The binder covers a surface of a DUF2513 domain-containing protein from Coriobacteriia made up of helices and a connecting loop, where nonpolar side chains lie among charged ones.

Target sequence: MTRDYDTMRTVLAIVAANDGPTSYGDFISVRDEAALKRELARLEADGLIESTIEFQDGSGICLGGEISGLTPEGREFFRLIENDRVWALVSRTLDSAGIDVSYPLLKEVSEEIVKRYVIGFIPDM

Starting minibinder: MRLSREEALRLLPPRYRREWRRYRRAYRAARRSPTGDLPRSQRREFAAFLLEVMELAERKFRRRAA

The two are predicted to dock like this:
Amino acid sequence: MTRDYDTMRTVLAIVAANDGPTSYGDFISVRDEAALKRELARLEADGLIESTIEFQDGSGICLGGEISGLTPEGREFFRLIENDRVWALVSRTLDSAGIDVSYPLLKEVSEEIVKRYVIGFIPDM
Amino acid sequence: MRLSREEALRLLPPRYRREWRRYRRAYRAARRSPTGDLPRSQRREFAAFLLEVMELAERKFRRRAA
Repeated sequence: MTRDYDTMRTVLAIVAANDGPTSYGDFISVRDEAALKRELARLEADGLIESTIEFQDGSGICLGGEISGLTPEGREFFRLIENDRVWALVSRTLDSAGIDVSYPLLKEVSEEIVKRYVIGFIPDM
Repeated sequence: MRLSREEALRLLPPRYRREWRRYRRAYRAARRSPTGDLPRSQRREFAAFLLEVMELAERKFRRRAA
């Protein structure tokens, strides 16, 4: 299943904004619950969030747990993509790729966009 | 505006579709390898290629709208 990039970014943004732990209920604004659960699992597997949230097999009911925060890698990645102009370019590029993009490739695309579009506003780079 | 991969590739010279197929094949093979991904230099090349396709296709699409 191809990553839902907007859901992924929304999860990272919510976790980054909390001063403390994030509970599953903090994601009530994410209307596609199936995408939310998939992206939470992917973010944890990629090492971007630290989570103990668990779901019951079959029912999908949240059994509890919390996200303690972004990992150092997760903070570095969110810093790249938190700008809406950067994110629009990243998501358009990856939506059109037609493959399931690994986190390292996603980060590489994000870094390249920041290099080309953010650094271009800095004179004499 | 978001162009699909097929829409983007139709707007570009055929070499872009050939290069995309080459990158996709290498990427899929790397995903099955013990490391599970491309080496860093190849990831950078693929990332640059994906961005190039998007930029060129969007530029050509806008010209057709004018």

Every structure and outcome here is computed, and none has been measured in a lab. Each step alters the parent sequence, meaning the best design so far. The binder has 66 residues, so any higher residue number belongs to the target.

## Step 1: R24F

Is binding impaired by R24F?

Prediction: Not at all; it is enhanced. In the binder's second helix, both arginine and phenylalanine rest against target I99, but an uncharged ring probably suits that nonpolar side chain better. Elsewhere, binder L3 gains a backbone hydrogen bond with target S96, and binder R40 a salt bridge with E108. R24F joins the parent sequence.

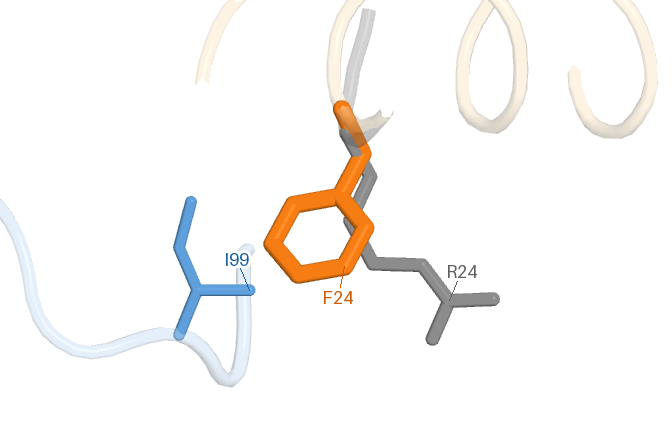
R24F beside target I99, with the old side chain gray, the new one orange and the target's residues blue. Dashes in these pictures mark polar contacts in a single prediction; the discussion ignores those that don't recur across predictions.

## Step 2: R2Y

Suppose R2Y is introduced. What happens to binding?

Prediction: It probably weakens. Arginine in the binder's opening loop only grazes target D95, while tyrosine lies against R92. The L3 backbone bond to S96 gives way to one from binder R5, so a shifted loop may be the cost. R2 stays.

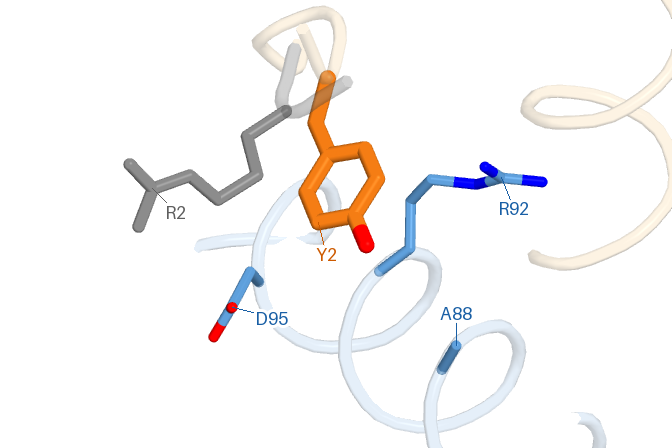
R2Y with target A88, R92 and D95.

## Step 3: L50V

For the L50V variant, which way does binding move, if at all?

Prediction: Sharply downward. L50, in the binder's third helix, sits against target A97, whereas valine merely brushes T93. Valine is shorter and less comfortable in a helix, and probably cannot fill the same space. The L3 backbone bond also disappears, and the change is dropped.

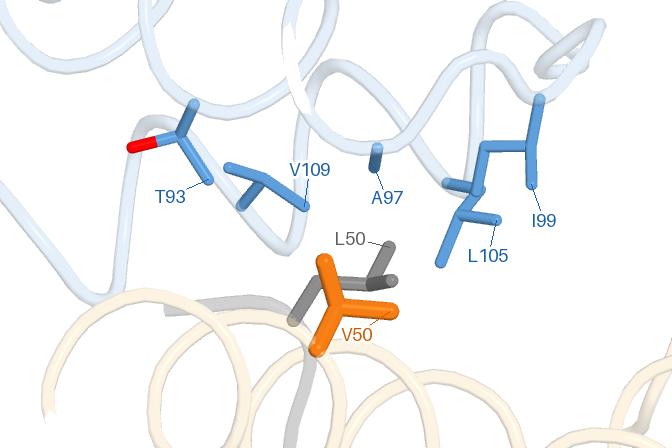
L50V among target T93, A97, I99, L105 and V109.

## Step 4: L3A

True or false: with L3A, the binder no longer binds as well as the parent sequence.

Prediction: True, it binds far less well. The backbone hydrogen bond between L3 and target S96 fades to a glancing contact. Alanine has the same backbone atoms, so leucine's side chain may help position the loop. L3 is retained.

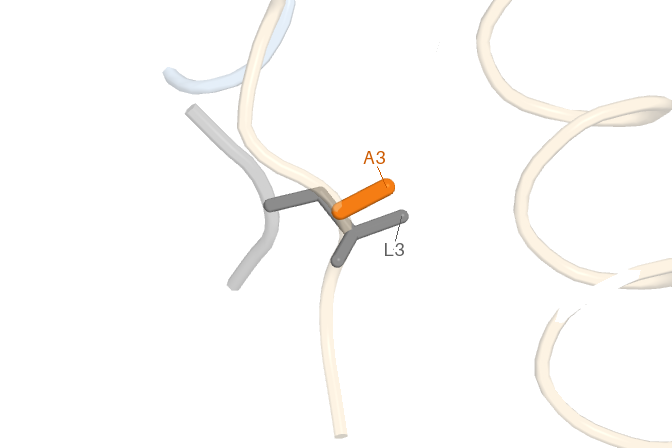
L3A, with no target residue near enough to draw.

## Step 5: A8D, Y27D, R43E

Do A8D, Y27D and R43E together reduce affinity?

Prediction: Yes, greatly. In the parent sequence, A8 in the first helix skims target S96, and R43 in the third meets P104. Y27, in the second, lies against I99 and L105 and hydrogen-bonds to the S102 backbone. The variant cannot be placed reliably on the target. Acidic groups may suit these largely uncharged partners poorly, but no single change can be blamed. All are discarded.

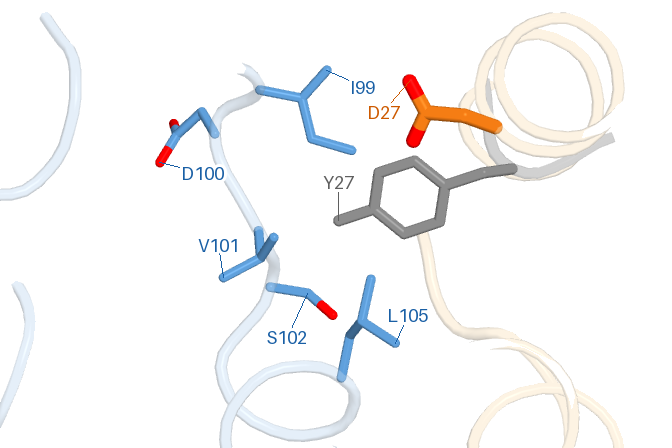
Y27D, laid onto the earlier design's pose, near target I99, S102 and L105.

## Step 6: Y27H, F46L, E58V

Is binding impaired by Y27H, F46L and E58V?

Prediction: Yes, severely. Binder Y27 and F46 both cover target I99 and L105, while E58 forms a salt bridge with R92. Shrinking the aromatic pair and removing the charge could loosen both areas, although the variant's placement is too uncertain to tell. None is kept.

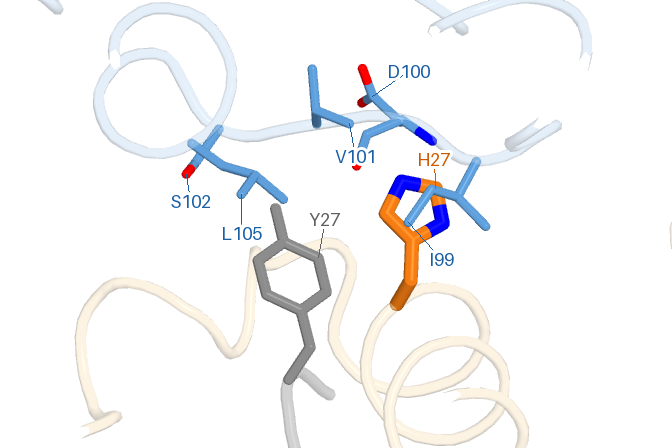
Y27H, laid onto the earlier design's pose, beside target I99 through S102 and L105.

## Step 7: R21L, L51V, E55F

Suppose R21L, L51V and E55F are introduced together. What happens to binding?

Prediction: It likely improves. Binder position 21 has no lasting target contact before or after, and V51 keeps leucine's partners, E112, I113 and R116. Further along the third helix, E55 gives up a salt bridge with R116 and a hydrogen bond to Y117, while F55 nestles among L89, I113, R116, I122 and P123. Covering this mostly nonpolar patch may help, but its effect is not isolated. All three changes enter the parent sequence.

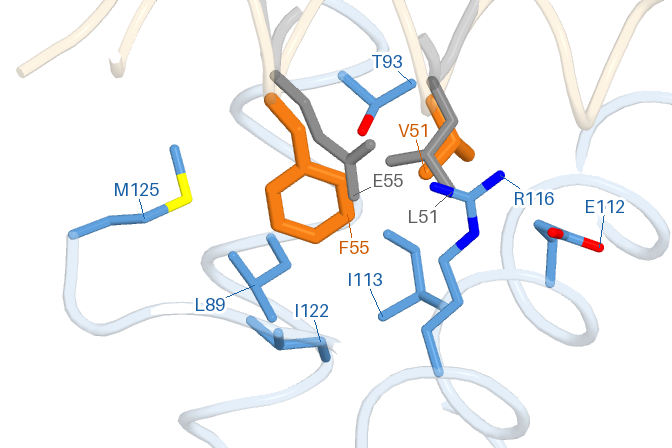
L51V and E55F with target L89, E112, I113, R116 and I122.

## Step 8: A48G

For the A48G variant, which way does binding move, if at all?

Prediction: Neither way, to any clear degree. Both residues at this third-helix position only skim target E112 and R116, so the methyl group seems to contribute little. The parent sequence keeps alanine.

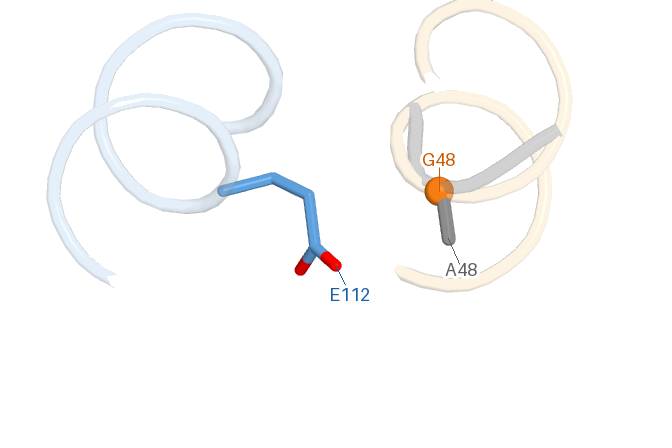
A48G near target E112.

## Step 9: W20D, Y27H, E58I

True or false: with W20D, Y27H and E58I, binding falls below that of the parent sequence.

Prediction: True, by a wide margin. Binder W20 and Y27 both cover target I99, and E58 pairs with R92. No dependable arrangement emerges for the variant, so lost aromatic cover and lost charge pairing are only plausible causes. The set is rejected.

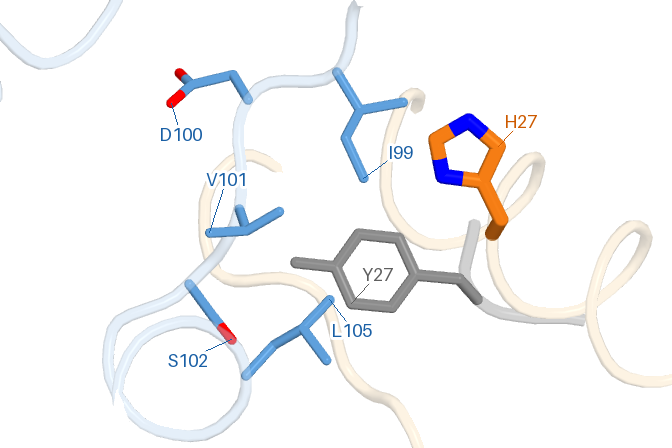
Y27H with target I99, D100, V101, S102 and L105.

## Step 10: L3K

Does L3K reduce affinity?

Prediction: Yes, it does. Lysine loses the backbone bond to target S96 and finds no stable partner. As with alanine, the opening loop may be less well positioned without leucine, which remains in place.

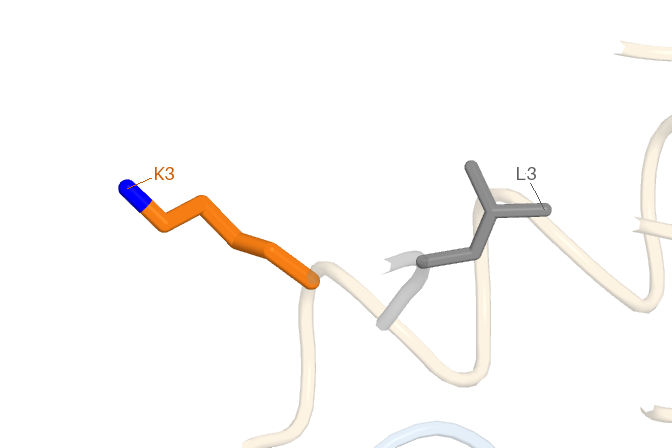
L3K, with the old binder laid onto the new pose and no target residue close enough to draw.

## Step 11: F55I

Is binding impaired by F55I?

Prediction: No, it is roughly preserved. Of phenylalanine's target partners, isoleucine keeps only R116, while binder R2 gains contact with S91 and R92. The ring's broad reach appears dispensable, but with no clear gain, F55 stays.

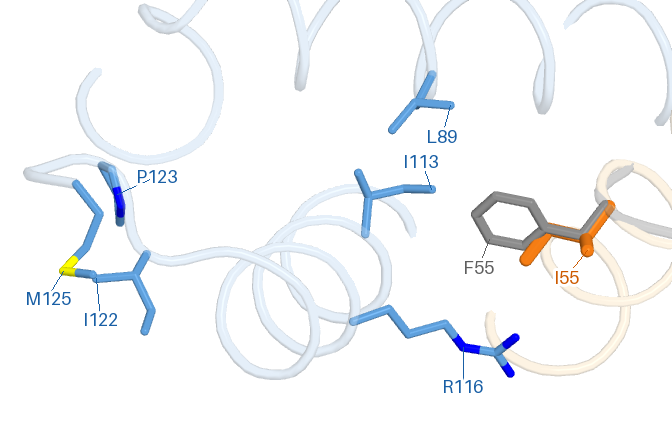
F55I among target L89, I113, R116, I122 and P123.

## Step 12: D37L, R43F, M54Y

Suppose the binder takes on D37L, R43F and M54Y. What happens to binding?

Prediction: It probably weakens. In a binder loop, L37 cannot make aspartate's hydrogen bond to target S102. F43 keeps P104 and adds L105, while Y54 keeps R92 and T93 but loses L89. The salt bridge from binder E58 to R92 also goes. The missing polar bonds may outweigh the new contacts, and the parent sequence stands.

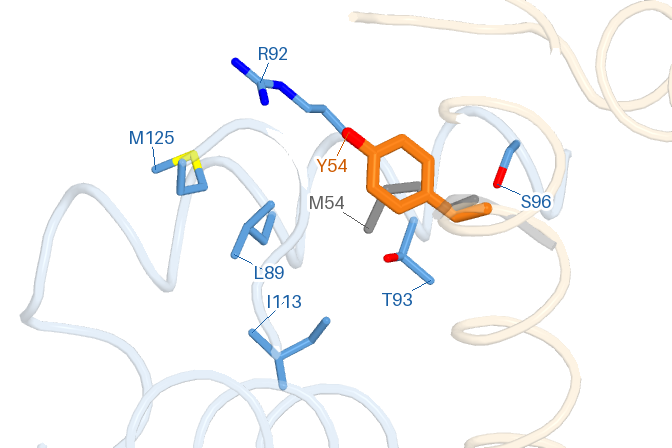
M54Y with target L89, R92, T93 and S96.

## Step 13: Y27H, E52R, E58N

For the variant with Y27H, E52R and E58N, which way does binding move, if at all?

Prediction: Downward. Histidine only grazes target I99, L105 and their neighbors, losing tyrosine's hydrogen bond to S102. Binder position 52 loses a faint contact with R116, and N58 touches M125 instead of pairing with R92. The losses at 27 and 58 seem the likelier causes, though they cannot be separated. Nothing carries forward.

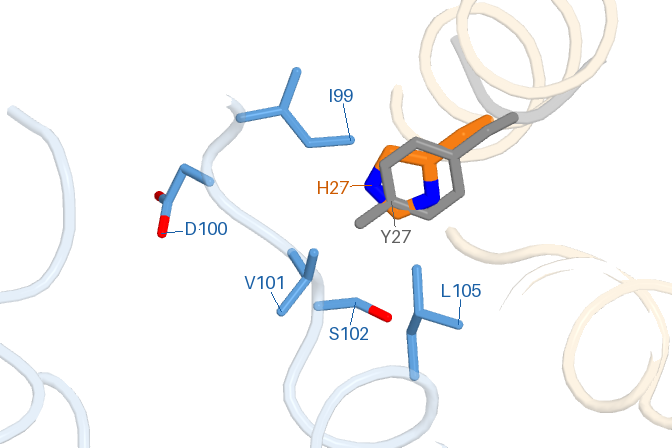
Y27H alongside target I99, S102 and L105.

## Step 14: F55L

True or false: with F55L, the binder binds less well than the parent sequence.

Prediction: False; it binds about as well. Leucine retains only target I122 from the ring's contacts. Together with F55I, this suggests that several sizeable nonpolar side chains can serve here. The parent sequence is unchanged.

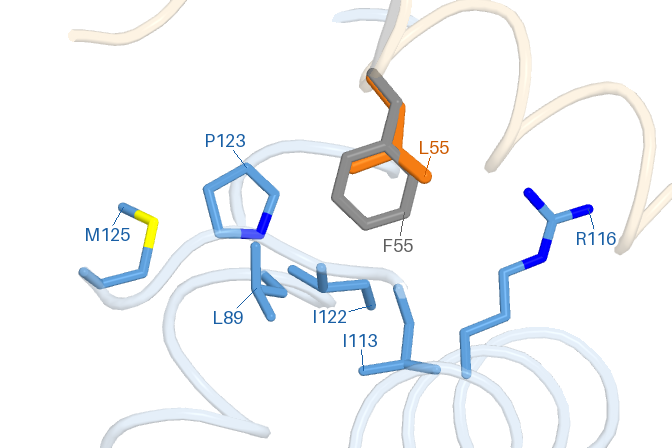
F55L among target L89, I113, R116, I122 and P123.

## Step 15: L50R

Does L50R reduce affinity?

Prediction: Yes, it lowers it. Arginine trades leucine's contact with target A97 for hydrogen bonds to S96 and the backbones of T93 and D95. The binder's opening loop loses both the R2 salt bridge to D95 and the L3 bond to S96. Taken with L50V, this suggests that both leucine's shape and its nonpolar character matter. L50 stays.

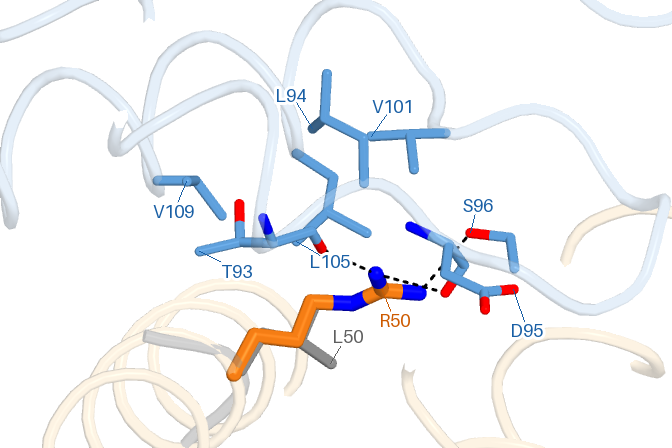
L50R with target T93, D95, S96, L105 and V109.

## Step 16: F46Y

Is binding impaired by F46Y?

Prediction: Yes, it is. Either ring reaches from the binder's third helix to target I99 and L105, so these contacts do not explain the decline. One possibility is the cost of placing a hydroxyl in nonpolar surroundings. The change is not adopted.

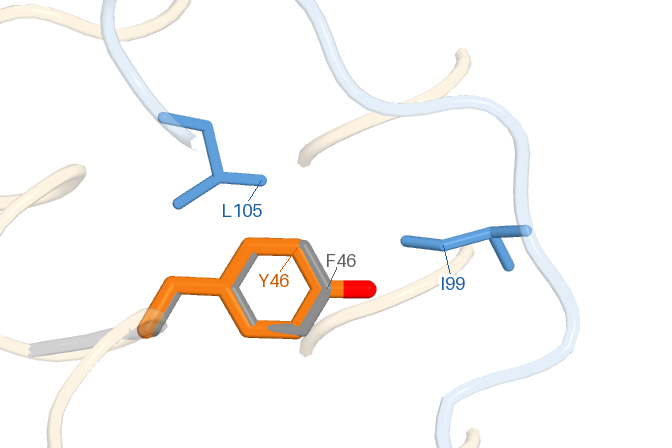
F46Y beside target I99 and L105.

## What this target wants

The best design carries R21L, R24F, L51V and E55F, and is predicted to bind far better than the start, with a confidently modelled interface.

Final sequence: MRLSREEALRLLPPRYRREWLRYFRAYRAARRSPTGDLPRSQRREFAAFLVEVMFLAERKFRRRAA

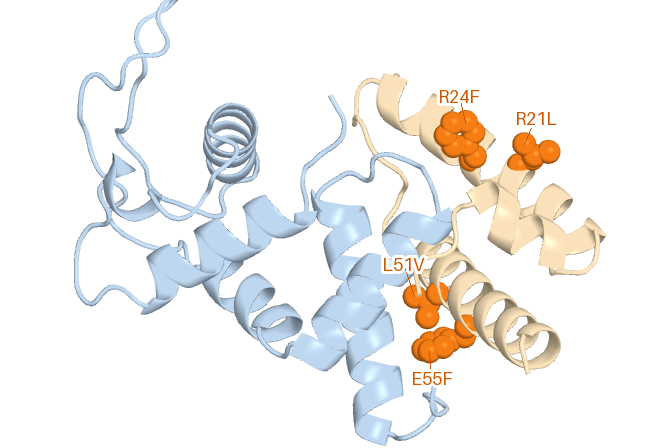
The final complex, with the target pale blue, the binder pale orange and side chains that differ from the start as orange spheres.

The predictions favor aromatic cover of target I99 and L105, supplied by binder W20, F24, Y27 and F46. Single changes support phenylalanine at 24 and 46, while the case for W20 and Y27 rests on combined changes. They also favor leucine at binder position 50, against target A97, and at position 3, whose backbone bonds to S96.

At binder position 55, phenylalanine, isoleucine and leucine serve about equally, and position 48 accepts alanine or glycine. Around this nonpolar core, the favored design pairs binder R2 with target D95, D37 with S102 and E58 with R92, although the last two are never tested alone.

The predictions argue against replacing L3 or L50 with shorter or charged residues, putting tyrosine at 2 or 46, and giving up Y27 together with other interface contacts.